Fitting a minibinder to a DUF3368 domain

The surface that the binder covers is largely nonpolar. It takes in the edge of a β-sheet, neighbouring loops and a stretch of helical surface with charged residues at its rim. It belongs to a DUF3368 domain-containing protein from Pseudomonadota, and the sequence used here may be a single domain of that protein.

Target sequence: MADAGPLIALARLEQLALPAKLFRVMVTSTVLAECEVKPDCDEGLAIRNAVDRRLFRLIDAPDIDCAWGIDAGEASAIAVALEVGGGVLIDDKAGRAVASRLGCPLLGTVGVLVLGKRKGLVAEVRPLLDRLRQSGYFLGDALVVDALRLAGE

Starting binder, 64 residues: MVFEIKDSESLLNFLYFQLEKKIEKSGKNEKSRKKALKAFEVAESYLNGGDKKEVLRLFFRRFF

Computed backbone of the complex, before any changes:
């Protein structure tokens, strides 16, 4: 699922605490449900544990009949972000396009890693990107090149 | 996932990062460079007297 993707990616990297060190983080009930039905049970458990430990604040999904034509988890995240004046962490192209069109601040998984390095919370971004790609998480070549340049690697 | 900026320093760091990304994608385009500098000036103006959430929203509506 598209908005569950960044949570899955960060779980695979054992970096679920990273976004909470950079931001106040909320997860909608819709996004959490999507993470828990994924075939990769280990990542879903890690995400549930993060919520249980209050690393992420769980928020009831708004009751919206979204016509944005994107994943329900992404729609719920964008709706909450617009309401609270925050941004969304989305990697999926369709979800990012909707967030951008609405003027909603936007960040991807790779952006979280680069910001983490700039704050001294991550030593090197390259090994983390390599691990993501090896796990089957799609990262385009241009995105990786840009990320490493912004990270000074 | 939904994120909120914690404080003014974190907001500046986040906005600076977004500007660097935009400048990098712009290459040598002087119009894009001017737009990025204007975005930073607007963000700083609002931080000195504004709401962090409003600064973030306006930054992205006006410059991205």
């Amino acid at each position: 699922m598209a908005d569950a993707g960044p949570l899955i990616a960060l779980a695979r990297l054992e970096q679920l605490a990273l976004p909470a060190k950079l931001f106040r983080v909320m997860v909608t009930s819709t996004v959490l449900a999507e993470c828990e039905v994924k075939p990769d049970c280990d990542e879903g458990l890690a995400i549930r544990n993060a919520v249980d430990r209050r690393l992420f604040r769980l928020i009831d999904a708004p009751d919206i009949d979204c016509a944005w034509g994107i994943d329900a988890g992404e729609a719920s995240a964008i709706a909450v972000a617009l309401e609270v004046g925050g941004g969304v962490l989305i990697d999926d192209k369709a979800g990012r396009a909707v967030a951008s069109r609405l003027g909603c601040p936007l960040l991807g998984t790779v952006g979280v890693l680069v910001l983490g390095k700039r704050k001294g919370l991550v030593a090197e971004v390259r090994p983390l990107l390599d691990r993501l790609r090896q796990s089957g998480y799609f990262l385009g070549d241009a995105l990786v090149v840009d990320a490493l340049r912004l990270a000074g690697e | 996932m939904v994120f909120e900026i914690k404080d003014s320093e974190s907001l500046l760091n986040f906005l600076y990062f977004q500007l660097e990304k935009k400048i990098e994608k712009s290459g040598k385009n002087e119009k894009s460079r001017k737009k990025a500098l204007k975005a930073f000036e607007v963000a700083e103006s609002y931080l000195n007297g504004g709401d962090k959430k409003e600064v973030l929203r306006l930054f992205f509506r006006r410059f991205f």

The binder lays its N-terminal strand along the target's sheet and rests its first and third helices on the adjoining surface. Every structure and every effect on binding described here is a computer prediction, and none has been measured. Each step changes the best design so far and is compared with it.

The first step makes F3->M, K53->L and L56->A in the binder, which is predicted to weaken binding greatly. In the starting design, strand residue F3 sits against the target's F23, G87, V88 and L107. On the third helix, K53 hydrogen-bonds to the backbone of target V84, and L56 covers target G86 and P105. The variant cannot be placed reliably, so its contacts are unknown. It gives up an aromatic ring, a hydrogen-bond donor and nonpolar bulk together, and any of these may matter. The starting design is kept.

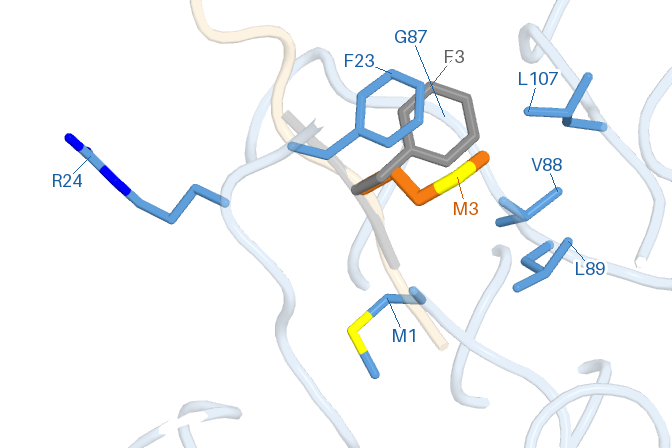
F3->M near the target's F23, G87, V88 and L107, with the old side chain gray, the new one orange and target residues blue. Dashes in these pictures mark polar contacts in a single prediction; the text follows the consensus of the predictions, so the two can differ.

The binder with M1->Y, E4->T and E20->Q is expected to bind less avidly than the starting design. M1 lies in a nonpolar pocket formed by the target's L7, P19, V25, F56 and L89, while E4 and E20 form salt bridges with target R24 and R118. Again no dependable pose emerges. A rigid tyrosine may fit the pocket less well than a flexible methionine, and both acidic groups are gone, but these effects cannot be separated. The changes are dropped.

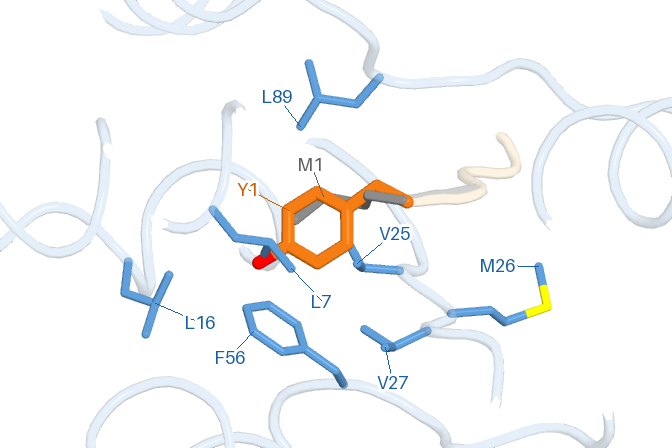
M1->Y among the target's L7, V25, F56 and L89.

In the K6->P, E24->L, F60->W variant, the computed bond with the target is stronger than in the starting design. On the first helix, E24 pairs with target R149 but also lies close to the like-charged D146. Leucine gives up both the attraction and the repulsion, resting instead against D146, R149 and L150. On the third helix, the larger ring of W60 extends the contact with target P105 to G103 and C104. In the loop after the strand, P6 still touches target F23, though it loses the lysine's hydrogen bonds to the target backbone. Broader nonpolar contact plausibly explains the gain, with no single change isolated. All three are carried forward.

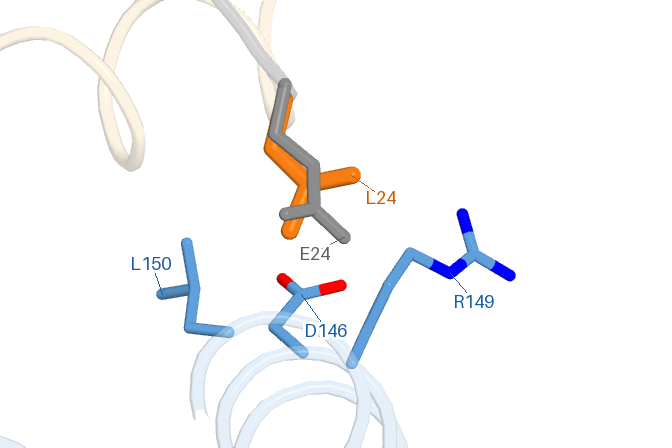
E24->L beside the target's D146, R149 and L150.

With E4->Q, F17->Y and Y46->Q, predicted binding stays about where it is. Q4 loses the salt bridge to target R24 but keeps its backbone pairing with that residue, which suggests that the charge is dispensable here. Y17, on the first helix, covers the same target patch as the phenylalanine: L107, G111, V114, L115 and L150. Position 46, on the second helix, has no lasting contact with the target in either form. None of these changes is kept.

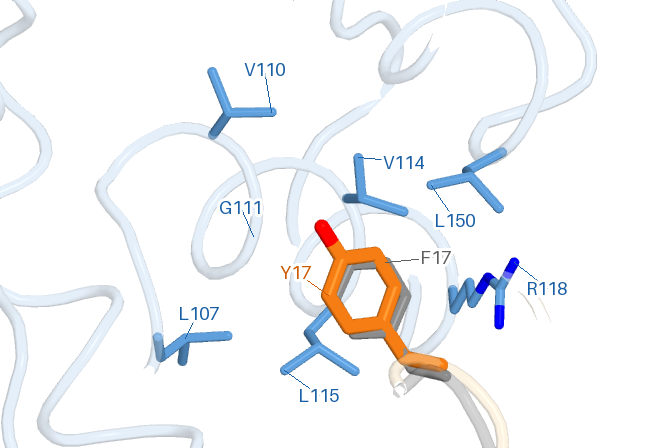
F17->Y against the target's L107, G111, V114, L115 and L150.

With F14->W, K21->E and K53->F installed, the design is predicted to be a far inferior binder. F14, on the first helix, touches the target's F23 and L107, whereas tryptophan trades L107 for P105. F53 cannot supply the lysine's hydrogen bond to target V84. E21 removes a positive charge from near target R96 but forms no salt bridge with it. Elsewhere, binder Q18 loses its hydrogen bond to the backbone of target L106, and binder K25 its salt bridge to target D146, hinting that the first helix has shifted. The variant is set aside.

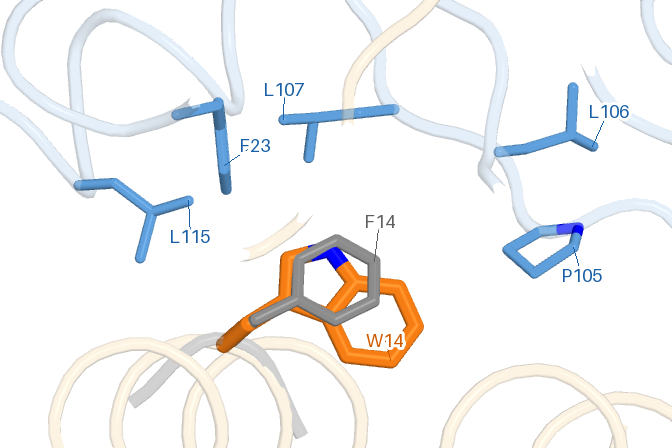
F14->W near the target's F23, P105 and L107.

Making M1->F, F14->L and E20->Q in the binder sharply weakens predicted binding. F1 still occupies the pocket, reaching target L10 and V27 while leaving F56. The smaller L14 keeps target L107 but loses F23, and Q20 holds target R118 by a hydrogen bond in place of a salt bridge. Binder F17 also slips off target L107, and Q18 again lets go of L106. The first helix may be less well seated, although any of the three changes could be responsible. None is retained.

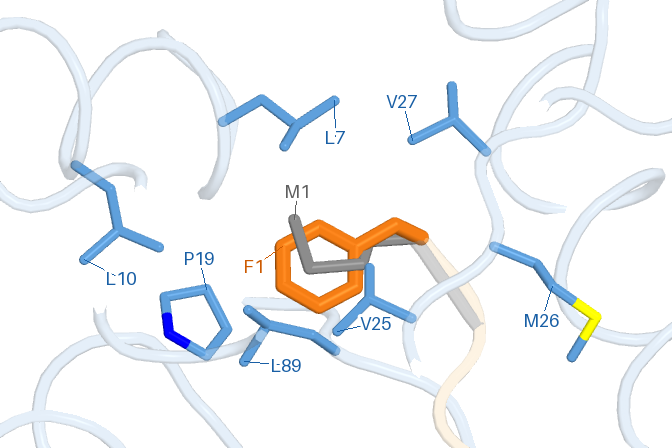
M1->F among the target's L7, L10, P19, V25, V27 and L89.

The binder with P6->A, K21->E and L24->A is expected to bind far less avidly than the best design so far. A6 loses target F23 and only grazes R24. A24 is too short to keep hold of the target's D146, R149 and L150, and the neighbouring K25 loses its salt bridge. E21 still touches target L150, but once more finds no charged partner. Lost packing is a likely cause, though K21->E has now appeared in two much weaker predictions and may contribute. These changes are discarded.

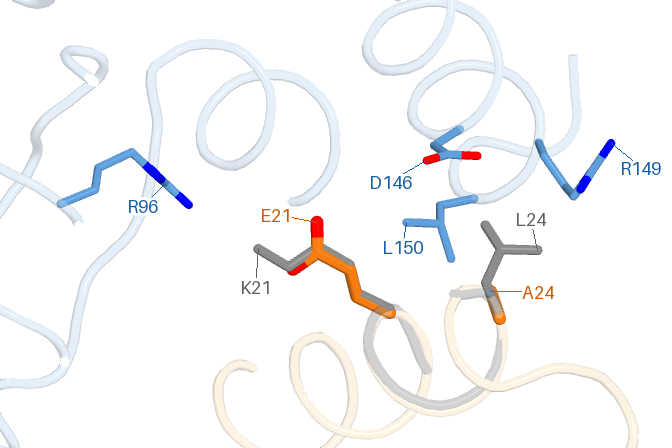
K21->E and L24->A with the target's R96, D146, R149 and L150.

In the E30->G variant, the modelled bond with the target is about as strong as in the best design so far. The position is on the binder's second helix, and neither residue has a steady contact with the target. Glycine generally destabilizes helices, but no cost shows here. E30 stays.

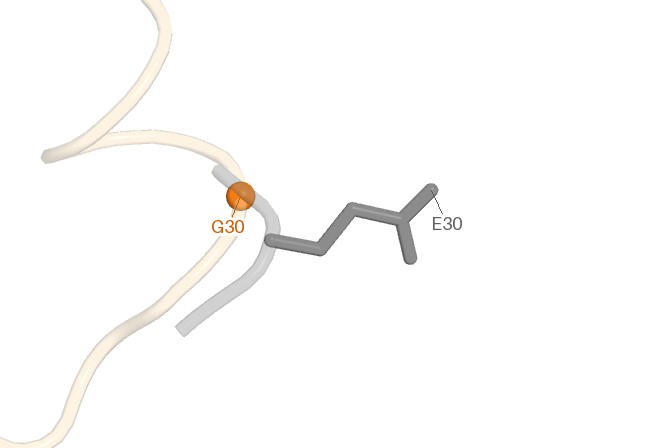
E30->G, with the old binder laid onto the new pose and no target residue close enough to draw.

For L24->I, predicted binding again stays put. Isoleucine keeps the leucine's packing against target R149 and L150 and drops the contact with D146. That contact therefore seems to add little, and either branched nonpolar side chain appears to serve. Leucine is retained.

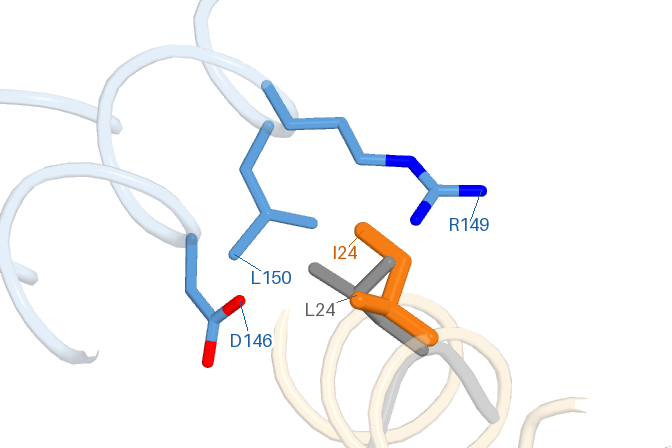
L24->I beside the target's D146, R149 and L150.

With F17->E installed, the design is predicted to prove a much poorer binder. Glutamate gains a salt bridge to target R118 and still touches L115, but it leaves L107, G111, V114 and L150. The polar links made by binder Q18 and K25 disappear too. Since this change is made alone, the loss can be assigned to position 17, where a new charge pair apparently cannot replace a ring covering a nonpolar patch. The change is not adopted.

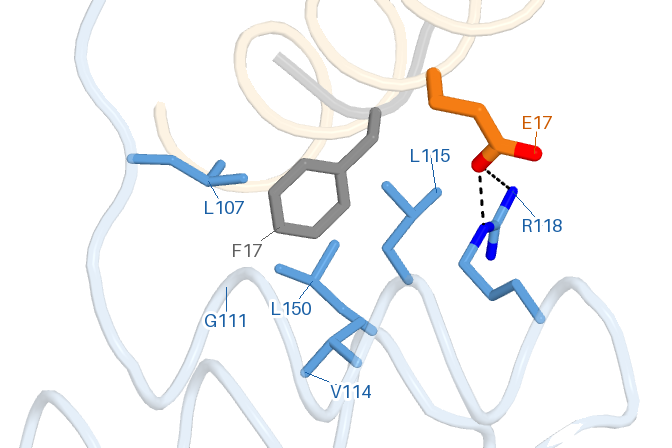
F17->E near the target's L107, V114, L115, R118 and L150.

The changes F3->W, F17->N and L56->H in the binder are predicted to weaken binding severely. The variant has no trustworthy pose, so the reasons can only be inferred. Tryptophan may crowd the site between target F23 and L107. Asparagine and histidine bring polar groups to positions that had covered the L115 patch and P105 of the target. The best design so far is unchanged.

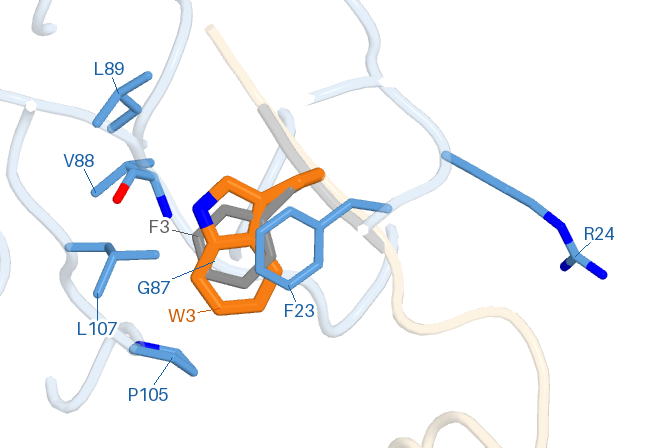
F3->W near the target's F23, G87, V88 and L107.

The binder with F17->W alone is expected to bind much less avidly than the best design so far. Tryptophan still meets the target's G111, V114, L115 and L150, but it misses L107, and binder K25 loses its bridge to target D146. These modest differences do not fully explain so large a drop. The double ring may be too bulky to seat the helix properly, which would mean that aromatic character alone is not enough. Phenylalanine stays.

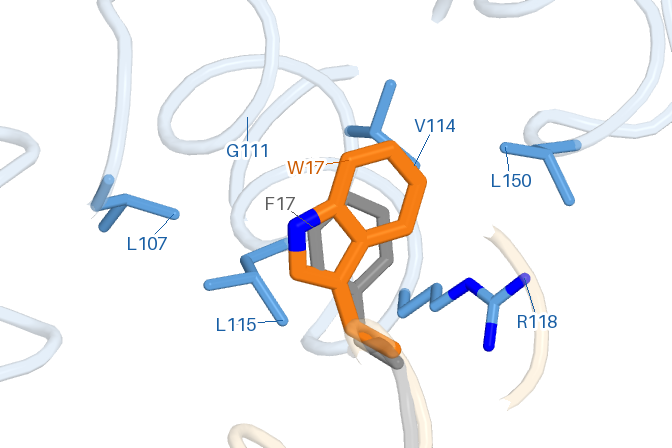
F17->W against the target's L107, G111, V114, L115 and L150.

In the F14->Y, F17->Y, F64->N variant, the predicted bond with the target is stronger than in the best design so far. Y14 gives up target F23 but keeps L107 and adds a hydrogen bond to the backbone of L106, which phenylalanine's side chain cannot make. Y17 preserves the contacts of F17, and the C-terminal N64 only brushes target S100. Binder F3 and W60 now touch L106 as well, and W60 hydrogen-bonds to the backbone of target C104. The new hydrogen bonds are a plausible source of the gain, especially as Y17 was earlier part of a neutral step, but no variant isolates Y14. All three changes are carried forward.

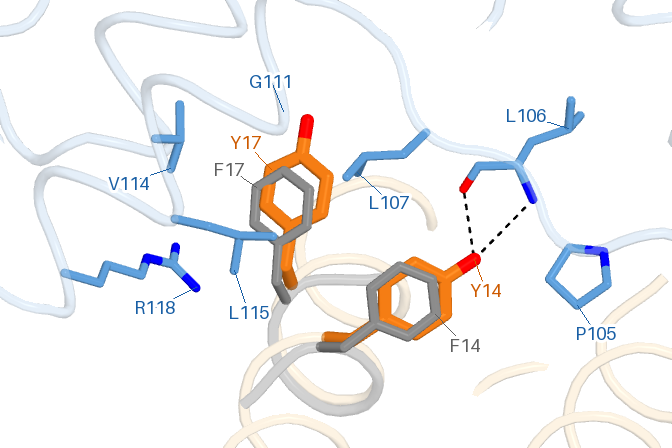
F17->Y and F14->Y with the target's L106, L107, G111, V114 and L115.

With K25->R, computed binding holds roughly level. Both residues form a salt bridge from the first helix to target D146, so either positive side chain seems adequate. Lysine is kept.

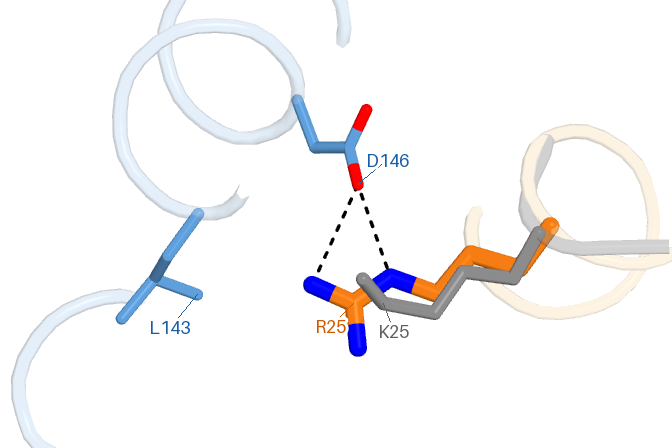
K25->R near the target's L143 and D146.

With E20->R installed, the design is predicted to be a roughly equivalent binder. Reversing the charge removes the salt bridge to target R118, but arginine lies against target L150 and hydrogen-bonds to its backbone. Binder E9 and N13 also gain contact with target K119, and binder Y16 with R118. The gains and the loss may offset each other. E20 remains.

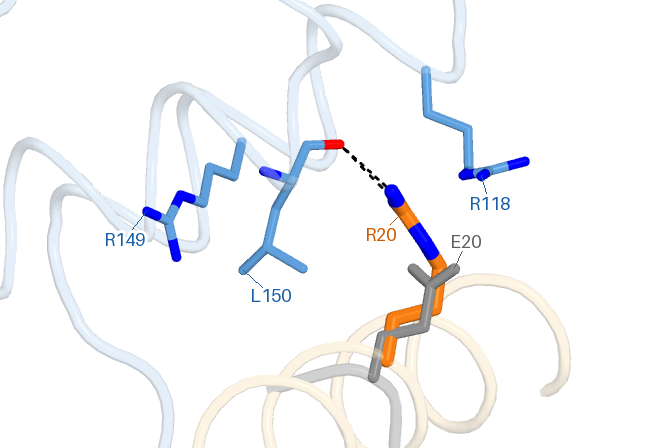
E20->R near the target's R118, R149 and L150.

L15->M in the binder is predicted to strengthen binding. Neither residue at this first-helix position makes steady contact with the target, so the contacts do not explain the result. An effect on the binder's own packing is possible but unproven. M15 is carried forward.

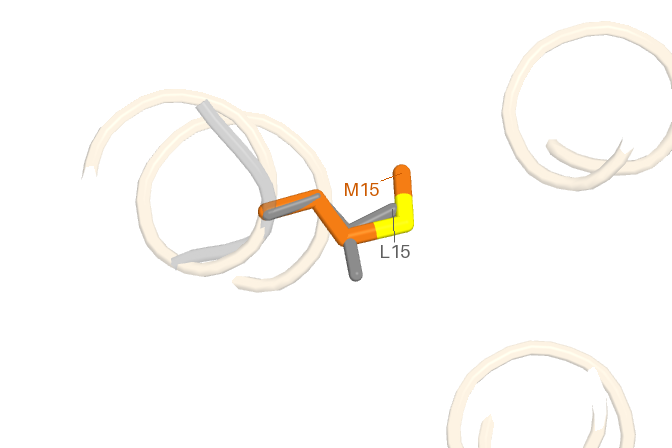
L15->M, with no target residue close enough to draw.

The binder with Y14->R is expected to bind far less avidly than the best design so far. Tyrosine combines packing on target L107 with a hydrogen bond to the L106 backbone, and the arginine variant cannot be positioned with confidence. Arginine can donate hydrogen bonds too, but it probably brings charge into too nonpolar a site and lacks the ring to fill it. Y14 is kept.

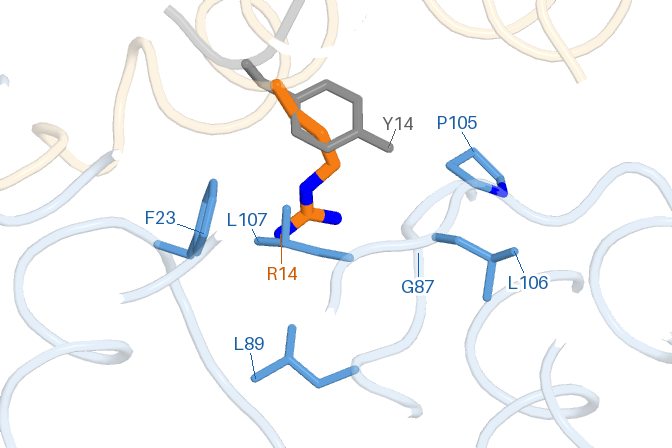
Y14->R, with the variant laid onto the earlier design's pose near the target's F23, P105, L106 and L107.

The best design overall carries K6->P, F14->Y, L15->M, F17->Y, E24->L, F60->W and F64->N. It is predicted to bind far better than the starting design, and its interface is modelled with confidence.

Final binder: MVFEIPDSESLLNYMYYQLEKKILKSGKNEKSRKKALKAFEVAESYLNGGDKKEVLRLFWRRFN

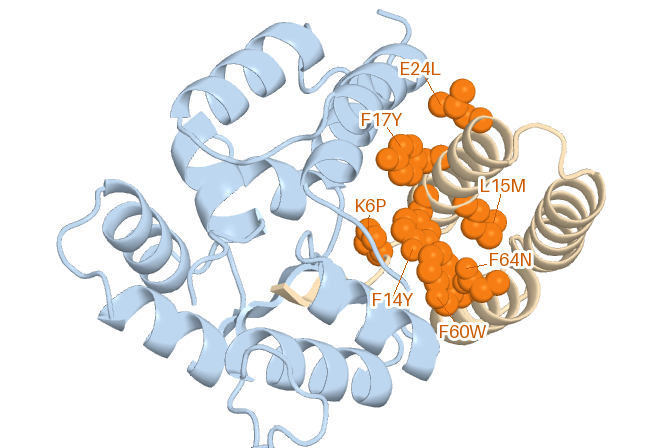
The whole final complex, with the target pale blue, the binder pale orange and the side chains that differ from the start as orange spheres.

The predictions favor a binder whose first four residues pair with the target's sheet, with M1 in the pocket around target V25 and L89, and F3 between target F23 and L107. Replacements at these two positions always fare worse, though never alone. On the first helix, they favor a single aromatic ring at position 17, either phenylalanine or tyrosine, and tyrosine at 14, which joins Q18 in hydrogen-bonding to the target's L106 backbone. Leucine or isoleucine suits position 24, and lysine or arginine at 25 pairs with target D146. The best design also has P6 against target F23, M15 away from the interface, and K53, L56 and W60 along the target's V84 to G86 and G103 to L106 segments.

The predictions argue most directly against charge at positions 14 and 17 and against tryptophan at 17. Less certainly, they disfavor tryptophan or leucine at 14, glutamate at 21, and alanine at 6, 24 or 56. The salt bridges at 4 and 20 appear replaceable, so the modelled interface seems to depend most on well-fitted nonpolar side chains supported by hydrogen bonds to the target's backbone.